# Swapping residues in a minibinder against a DUF3303 protein

The target is a bacterial DUF3303 domain-containing protein.

Target sequence: MNQDQLAEKCVFNYKDTAMKFMITWSTHTANRHDVFQTFAAMTDADHETDHPGVTVIGRWHDLAAGTGVAICESDDAAAVQGWGLNWNGAIDVEVRSVLDDQEARDVIRNRLGSE

Starting minibinder: GRRERLRELLREYARLLEEAGPKMRGEDESFYIKMSLRYMIFSWSVRGKKHSESELEQREKEMIEAIEELKEFLRRAAAQ

The predicted pose of the binder on its target:
């Protein structure tokens, strides 16, 4: 088994699944409630326009702290950055790539070998 | 129709917001950020493809009201 076959297999498996990202945010005290009210007023159509090409798996709000986290899927990292860009004039946003359990197992086994 | 009217209102809103930004200091910064967040929602209403007619009607009403708020701010700022 040559290196080209392994690389192609890894790329194919990676390309067959949408990439996952973790988005975290923090609001600022001075505008925190305005941000909350903006979110609460958004409709489904607003959300689709806010993050085209991004599927939200889950979104959780820590309202007391003014922070939150979302896990999303997209095959376009620029779309996820665009989502953060829409909001980062009002809140602090971080975007990180993440893996689910099976994806993590696959990477670990491929790079570190399994027993 | 409705879409073109919303675009016209959004352009007016953006113009007023651009004029207001340099004049907002201290306590007015909270108002500027509030109105900028409203701009974001209004822009989605203009760009989005799946908003219902009733949703767009409500957004038009809200945008007209927000334009008046910006005009009132600018009027007060000019009087100082």
């Amino acid at each position: 088994m040559n290196q080209d076959q392994l690389a192609e297999k890894c790329v194919f498996n990676y390309k067959d699944t949408a990439m996952k990202f973790m988005i975290t945010w923090s609001t600022h005290t001075a505008n925190r409630h305005d941000v909350f009210q903006t979110f609460a007023a958004m409709t489904d159509a607003d959300h689709e326009t806010d993050h085209p090409g991004v599927t939200v798996i889950g979104r959780w709000h820590d309202l007391a702290a003014g922070t939150g986290v979302a896990i999303c899927e997209s095959d376009d990292a620029a779309a996820v950055q665009g989502w953060g860009l829409n909001w980062n004039g009002a809140i602090d946003v971080e975007v990180r790539s993440v893996l689910d359990d099976q994806e993590a197992r696959d990477v670990i086994r491929n790079r570190l070998g399994s027993e | 129709g409705r879409r073109e009217r919303l675009r016209e209102l959004l352009r007016e809103y953006a113009r007023l917001l651009e004029e207001a930004g340099p004049k907002m200091r201290g306590e007015d910064e909270s108002f500027y950020i509030k109105m900028s967040l409203r701009y974001m929602i209004f822009s989605w209403s203009v760009r989005g493809k799946k908003h219902s007619e009733s949703e767009l009607e409500q957004r038009e009403k809200e945008m007209i009201e927000a334009i008046e708020e910006l005009k009132e701010f600018l009027r007060r700022a000019a009087a100082q």

Every structure and every effect on binding described here is computed, not measured.

## Candidate 1

The binder first takes p.Lys34Arg + p.Arg47Leu + p.Glu55Asp. Its Lys34 lies against target Asp34, its Arg47 rests on target Thr49, and its Glu55 hydrogen-bonds to target Thr43. The set is predicted to destabilize the complex. Arg34 keeps the lysine's contact, but Leu47 and Asp55 only graze their partners, probably for lack of reach.

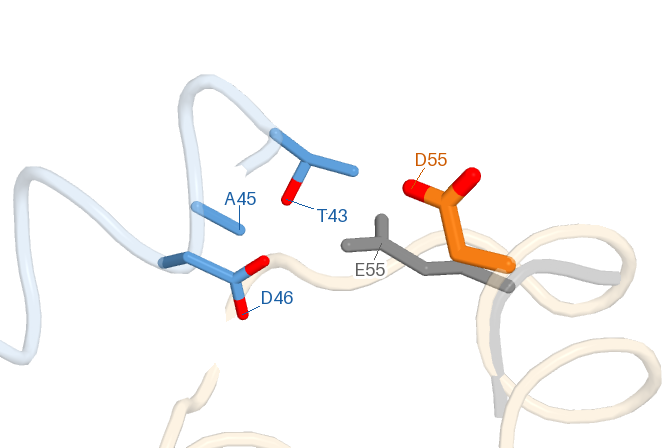
The p.Glu55Asp swap, with the old side chain gray, the new one orange, and target Thr43, Ala45 and Asp46 blue. In every panel, a dashed line is a polar contact in that particular model; the text counts only contacts that most of the models share.

## Candidate 2

In p.Ser30Asn + p.Glu55Phe, the binder exchanges a serine that brushes target Ala30 and Asp34, and the glutamate bonded to target Thr43. This is predicted to be severely damaging. No reliable binding arrangement emerges, so contacts cannot tell us which swap is responsible.

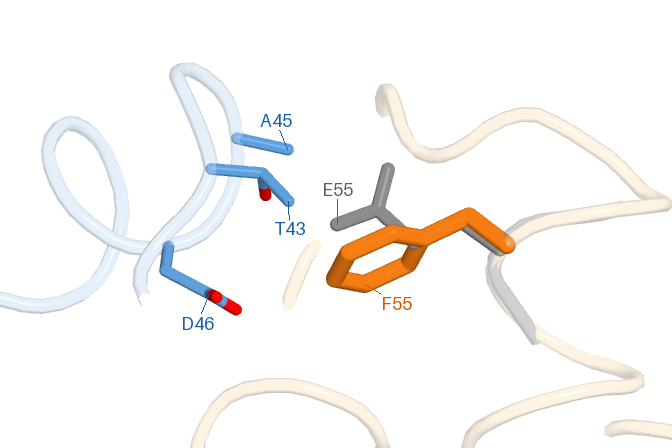
The p.Glu55Phe swap, laid onto the parent's pose, near target Thr43, Ala45 and Asp46.

## Candidate 3

Next comes p.Ser30Tyr + p.Leu37Tyr, both in binder helix 2. Ser30 is peripheral, whereas Leu37 nestles against target Asp34, Val35 and Ala90. The prediction is a destabilized complex. Tyr37 keeps those partners, reaches target Thr38 and hydrogen-bonds to target Asn31, but binder Lys34 and Met40 lose target Asp34 and Asn86, respectively. Added bulk may shift the helix.

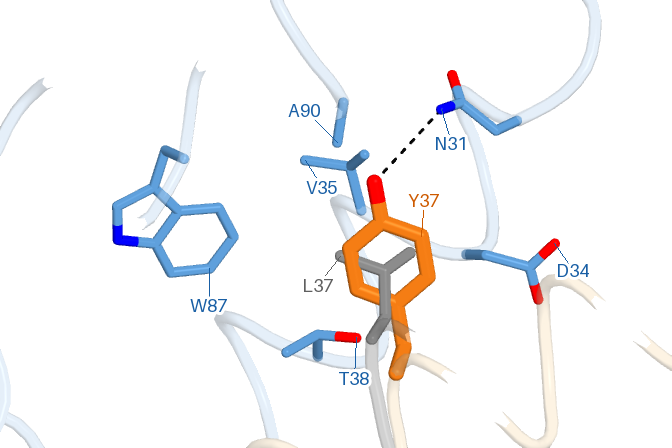
The p.Leu37Tyr swap among target Asn31, Asp34, Val35, Thr38 and Ala90.

## Candidate 4

Binder Met40 leans on target Asn86 and Trp87, and p.Met40Arg + p.Glu55Gln replaces it along with the glutamate that holds target Thr43. The pair is predicted to be damaging. Arg40 bonds to the backbone of target Asn86 but leaves the tryptophan, while Gln55 touches the threonine without a hydrogen bond. Binder Leu37 also loses target Ala90. The new bond apparently cannot repay these losses.

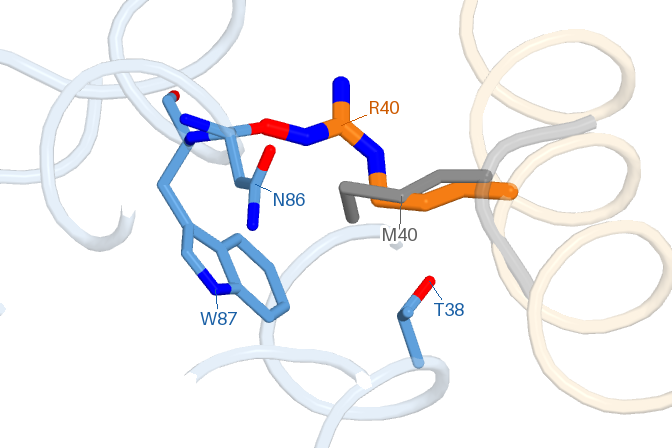
The p.Met40Arg swap beside target Thr38, Asn86 and Trp87.

## Candidate 5

The swaps p.Lys50Ser + p.His51Ser fall in a binder loop, where Lys50 forms a salt bridge with target Glu48, and His51 contacts target Ala45 and hydrogen-bonds to target Asp46. They are predicted to destabilize the complex greatly. Ser50 substitutes a hydrogen bond for the salt bridge, and Ser51 hardly reaches the target. Binder Trp44 loses target Trp87 and binder Glu55 loses its hydrogen bond, suggesting that the loop supports its neighbours.

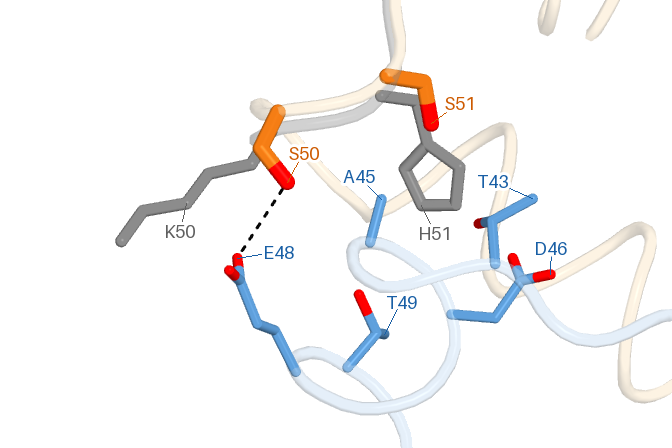
The p.Lys50Ser + p.His51Ser swaps facing target Ala45, Asp46 and Glu48.

## Candidate 6

With p.Ile41Val + p.Ser45Thr we return to helix 2, where Ile41 sits on target Thr38 and Ser45 skims target Asp46. These swaps are predicted to be tolerated, with no real change, and the parent sequence stays. Thr45 remains marginal, Val41 nearly loses its partner, and binder Arg59 drops its bond to the backbone of target Ala41. Neither contact seems essential here.

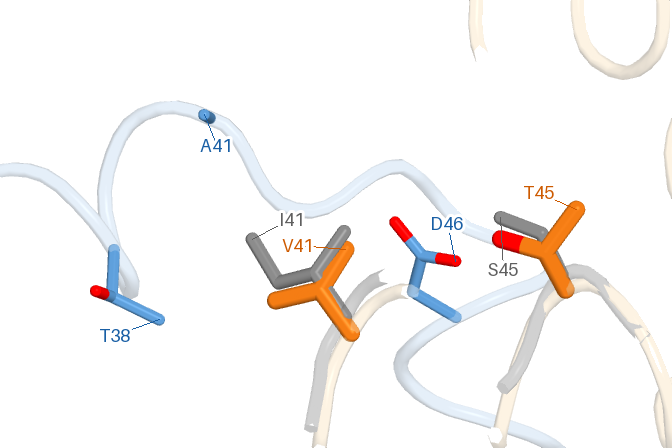
The p.Ile41Val + p.Ser45Thr swaps near target Thr38, Ala41 and Asp46.

## Candidate 7

The pair p.Ser45His + p.Glu55Asp revisits the serine near target Asp46 and the glutamate bonded to target Thr43. Heavy damage is predicted. His45 gains nothing and Asp55 disengages, while binder Lys50 loses its packing against target Glu48 and binder His51 its bond to target Asp46. A short acid, a crowding ring or both could be responsible.

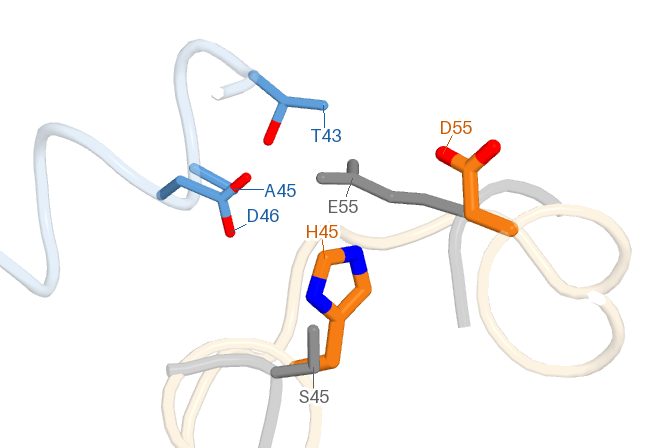
The p.Ser45His + p.Glu55Asp swaps with target Thr43, Ala45 and Asp46.

## Candidate 8

Here p.Ile41Leu + p.Trp44Leu replaces the isoleucine on target Thr38 and a tryptophan spanning target Met42, Asp46, Thr49, Asp50 and Trp87. The combination is predicted to stabilize the complex and becomes the parent sequence. Leu44 retains target Asp46, Thr49 and Asp50, while Leu41 switches to target Met42. Leucine against methionine is a good nonpolar match, and the pair may fit more comfortably, though neither swap is tested alone.

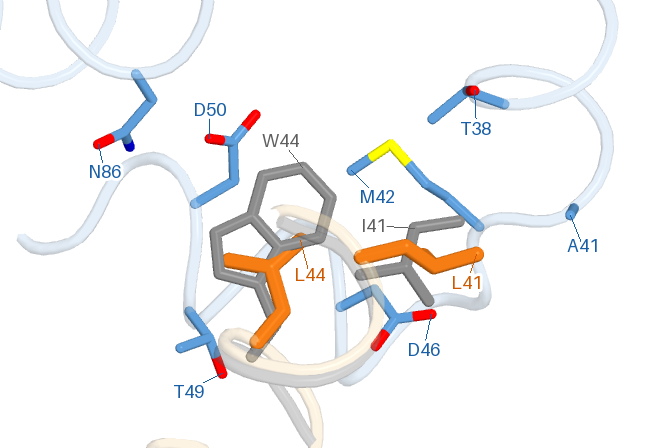
The p.Ile41Leu + p.Trp44Leu swaps against target Thr38, Met42, Asp46, Thr49 and Asp50.

## Candidate 9

Of the residues changed by p.Glu18Asp + p.Ser45Ala, Glu18 in helix 1 has no lasting target contact and Ser45 only brushes target Asp46. Predicted to be advantageous, both swaps are carried forward. The contacts are unchanged and do not explain the gain, although alanine's preference for helices might contribute.

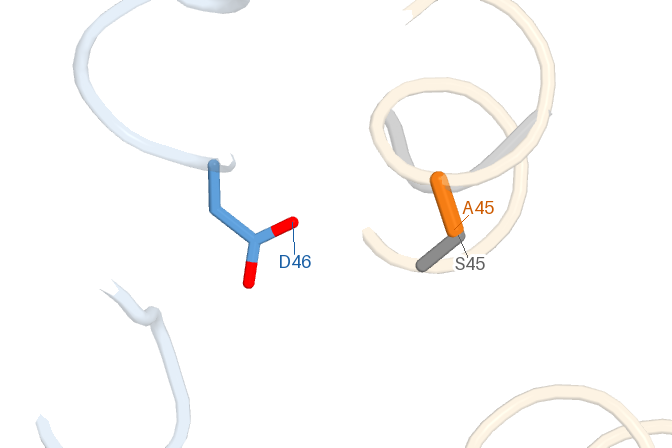
The p.Ser45Ala swap next to target Asp46.

## Candidate 10

This candidate carries p.Ile33Val + p.Arg38His + p.His51Tyr. In the parent sequence, Ile33 meets target Asn31 and Ala90, Arg38 has no steady partner, and His51 lies against target Ala45 and Asp46, hydrogen-bonding to the latter. The swaps are predicted to be damaging. Val33 and Tyr51 reproduce the old contacts, so the only clue is that binder Glu55 no longer fits closely against target Thr43.

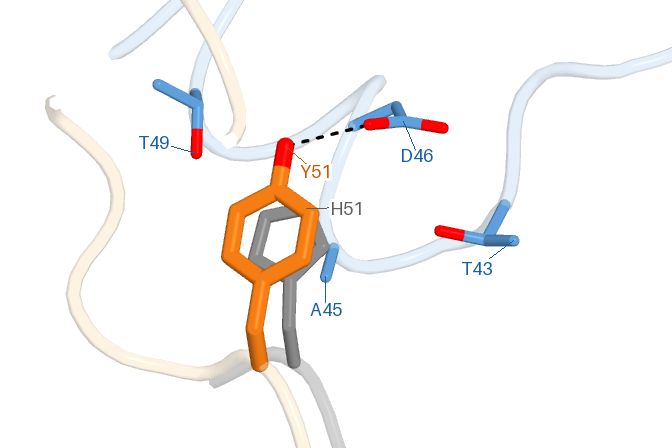
The p.His51Tyr swap near target Thr43, Ala45 and Asp46.

## Candidate 11

In p.Ser30Pro + p.His51Tyr, the histidine bonded to target Asp46 changes together with the serine bordering target Ala30 and Asp34. The complex is predicted to be strongly destabilized. Tyr51 keeps the histidine's contacts and Pro30 still grazes target Asp34, so the interface explains little. Proline, lacking a backbone amide hydrogen, may disturb helix 2.

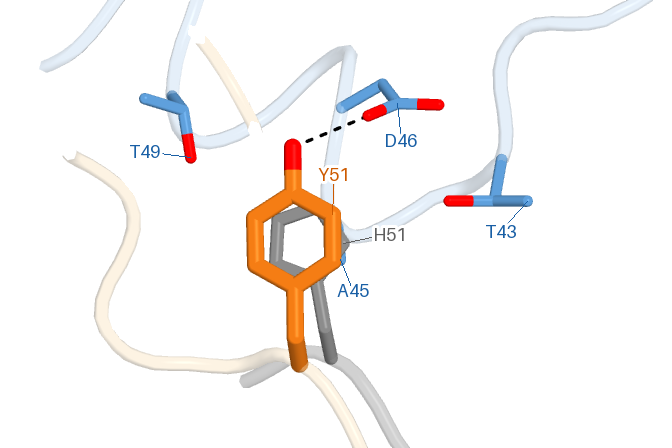
The p.His51Tyr swap with target Ala45, Asp46 and Thr49.

## Candidate 12

Helix 2 now receives p.Ser30Ala + p.Ile33Val + p.Leu44Gln. Ser30 is marginal, Ile33 touches target Asn31 and Ala90, and Leu44 covers target Asp46, Thr49 and Asp50. Together the swaps are predicted to destabilize the complex. Ala30 and Val33 change little, while Gln44 hydrogen-bonds to target Asp50 but stays snug only against target Thr49. That bond may not compensate for the lost packing.

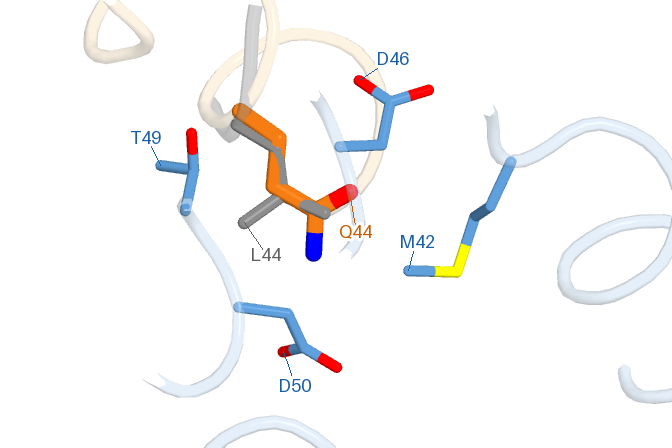
The p.Leu44Gln swap facing target Asp46, Thr49 and Asp50.

## Candidate 13

The loop swaps p.His51Tyr + p.Ser52Thr alter the histidine on target Ala45 and Asp46 and a neighbour with no persistent target contact. They are predicted to be very damaging. Tyr51 preserves the local contacts and Thr52 adds none, but binder Glu55 loses its hydrogen bond to target Thr43. Tyrosine recurs in losing candidates, hinting that it strains the loop, though it never appears alone.

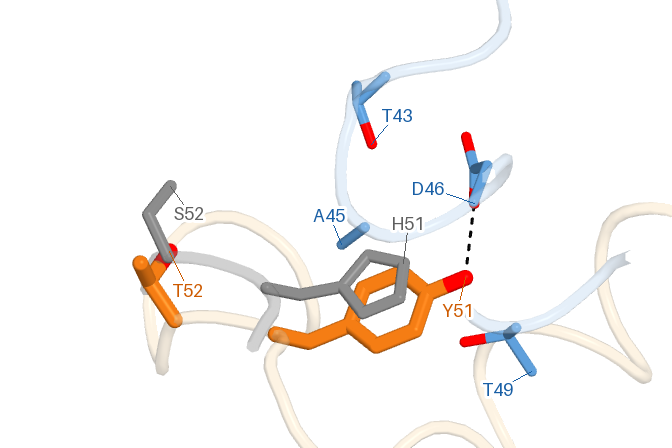
The p.His51Tyr + p.Ser52Thr swaps beside target Thr43, Ala45 and Asp46.

## Candidate 14

Both swaps in p.Arg47Gln + p.Arg59Ile remove positive charge. Binder Arg47 rests on target Thr49, while Arg59 in helix 3 bonds to the backbone of target Ala41 and forms a salt bridge with target Asp46. A large destabilization is predicted. Gln47 keeps its partner, but Ile59 disengages, and loop residues Lys50 and His51 shed contacts too. Losing positive charge beside this acidic surface is a plausible cause.

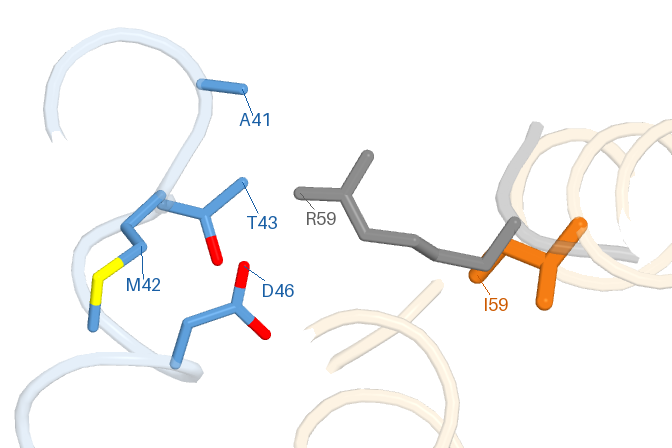
The p.Arg59Ile swap near target Ala41, Met42, Thr43 and Asp46.

## Candidate 15

The set p.Pro22Arg + p.Lys34Arg + p.Leu44Tyr changes a helix 1 proline without steady target contact, the lysine on target Asp34, and the leucine over target Asp46, Thr49 and Asp50. It is predicted to be advantageous and gives the new parent sequence. Tyr44 keeps the leucine's packing and adds hydrogen bonds to target Asp50 and Asn86, while binder Leu37 gains target Thr38. Neither arginine adds a contact, so tyrosine's ring and hydroxyl offer an attractive explanation, but the contributions cannot be separated.

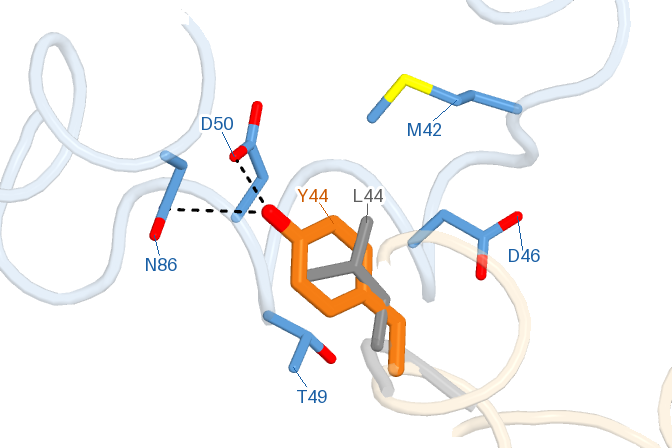
The p.Leu44Tyr swap among target Asp46, Thr49, Asp50 and Asn86.

## Candidate 16

With p.Tyr44His + p.Gly48Arg, the binder trades the tyrosine bonded to target Asp50 and Asn86, and a loop glycine skimming target Thr49. The predicted damage is severe. The model finds no dependable placement, leaving no contacts to interpret. Histidine may be too short, or the loop may need glycine's backbone freedom.

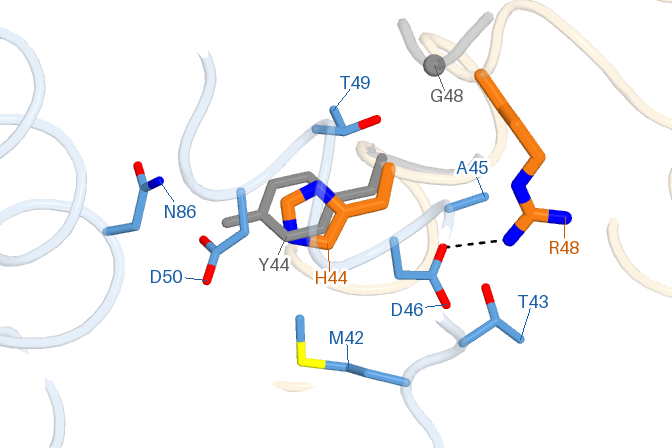
The p.Tyr44His + p.Gly48Arg swaps with target Asp46, Thr49, Asp50 and Asn86.

## Candidate 17

In p.Leu37Met + p.Arg47Thr + p.His51Phe, the outgoing leucine contacts target Asp34, Val35, Thr38 and Ala90, the arginine meets target Thr49, and the histidine bonds to target Asp46. This is predicted to destabilize the complex. Met37 keeps the leucine's partners, but Thr47 scarcely reaches the target, Phe51 cannot make the hydrogen bond, and binder Arg59 releases target Ala41. These losses seem to outweigh a new salt bridge between binder Arg34 and target Asp34.

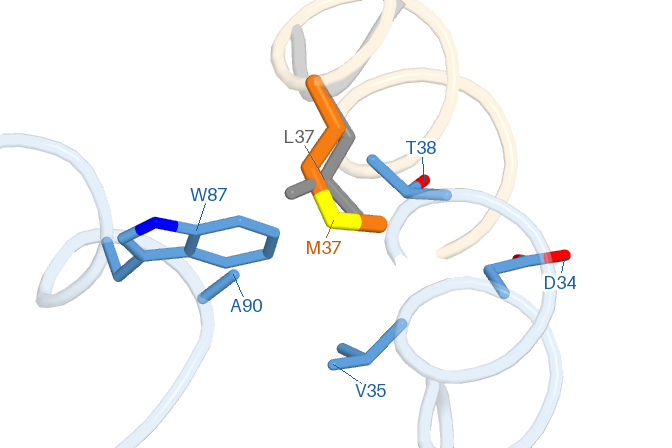
The p.Leu37Met swap against target Asp34, Val35, Thr38 and Ala90.

## Candidate 18

The swaps p.Arg34Tyr + p.Tyr44Met + p.Glu55Met replace the arginine on target Asp34, the tyrosine bonded to target Asp50 and Asn86, and the glutamate bonded to target Thr43. They are predicted to be highly damaging. Each new side chain still lies against the target, and Met44 even reaches target Met42, but those hydrogen bonds vanish and binder Leu37 loses target Thr38. Packing alone appears insufficient on this polar surface.

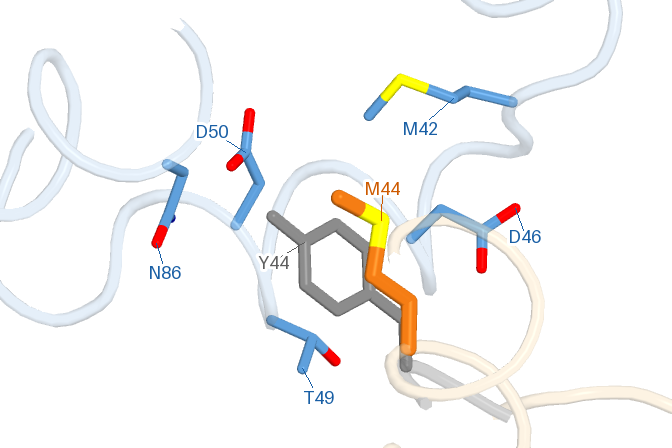
The p.Tyr44Met swap beside target Met42, Asp46, Thr49, Asp50 and Asn86.

## What this target wants from a binder

The best design is candidate 15, which differs from the start by p.Glu18Asp + p.Pro22Arg + p.Lys34Arg + p.Ile41Leu + p.Trp44Tyr + p.Ser45Ala. Together these swaps are predicted to stabilize the complex greatly, and the interface is modelled with confidence.

Final sequence: GRRERLRELLREYARLLDEAGRKMRGEDESFYIRMSLRYMLFSYAVRGKKHSESELEQREKEMIEAIEELKEFLRRAAAQ

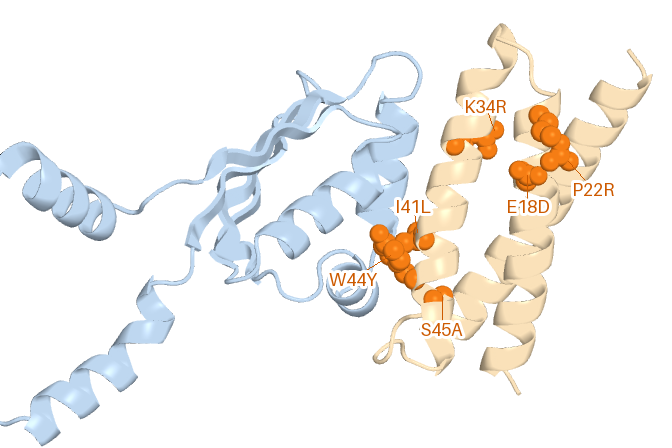
The final complex, with the target pale blue, the binder pale orange, and side chains that differ from the start as orange spheres.

Along binder helix 2, the predictions favor a nonpolar ridge of moderate size: Ile33 on target Asn31, Leu37 around target Val35 and Ala90, Met40 on target Trp87, and Leu41 on target Met42. Long side chains, Arg34 and Arg47, flank it against target Asp34 and Thr49. At binder position 44 they favor tyrosine, which both packs and hydrogen-bonds, with leucine also workable, and a small residue beside it at 45.

In the binder's loop and helix 3, they favor polar groups with the right reach and charge: Lys50 paired with target Glu48, His51 and Arg59 converging on target Asp46, and Glu55 bonded to target Thr43.

Every candidate that replaces binder His51 or Glu55 is predicted to be damaging, as are those that remove the charge at binder positions 47, 50 or 59. The predictions also discourage proline at binder position 30, tyrosine at 37, and arginine at 40 or 48. Because all swaps come in combination, these preferences for individual positions remain inferences.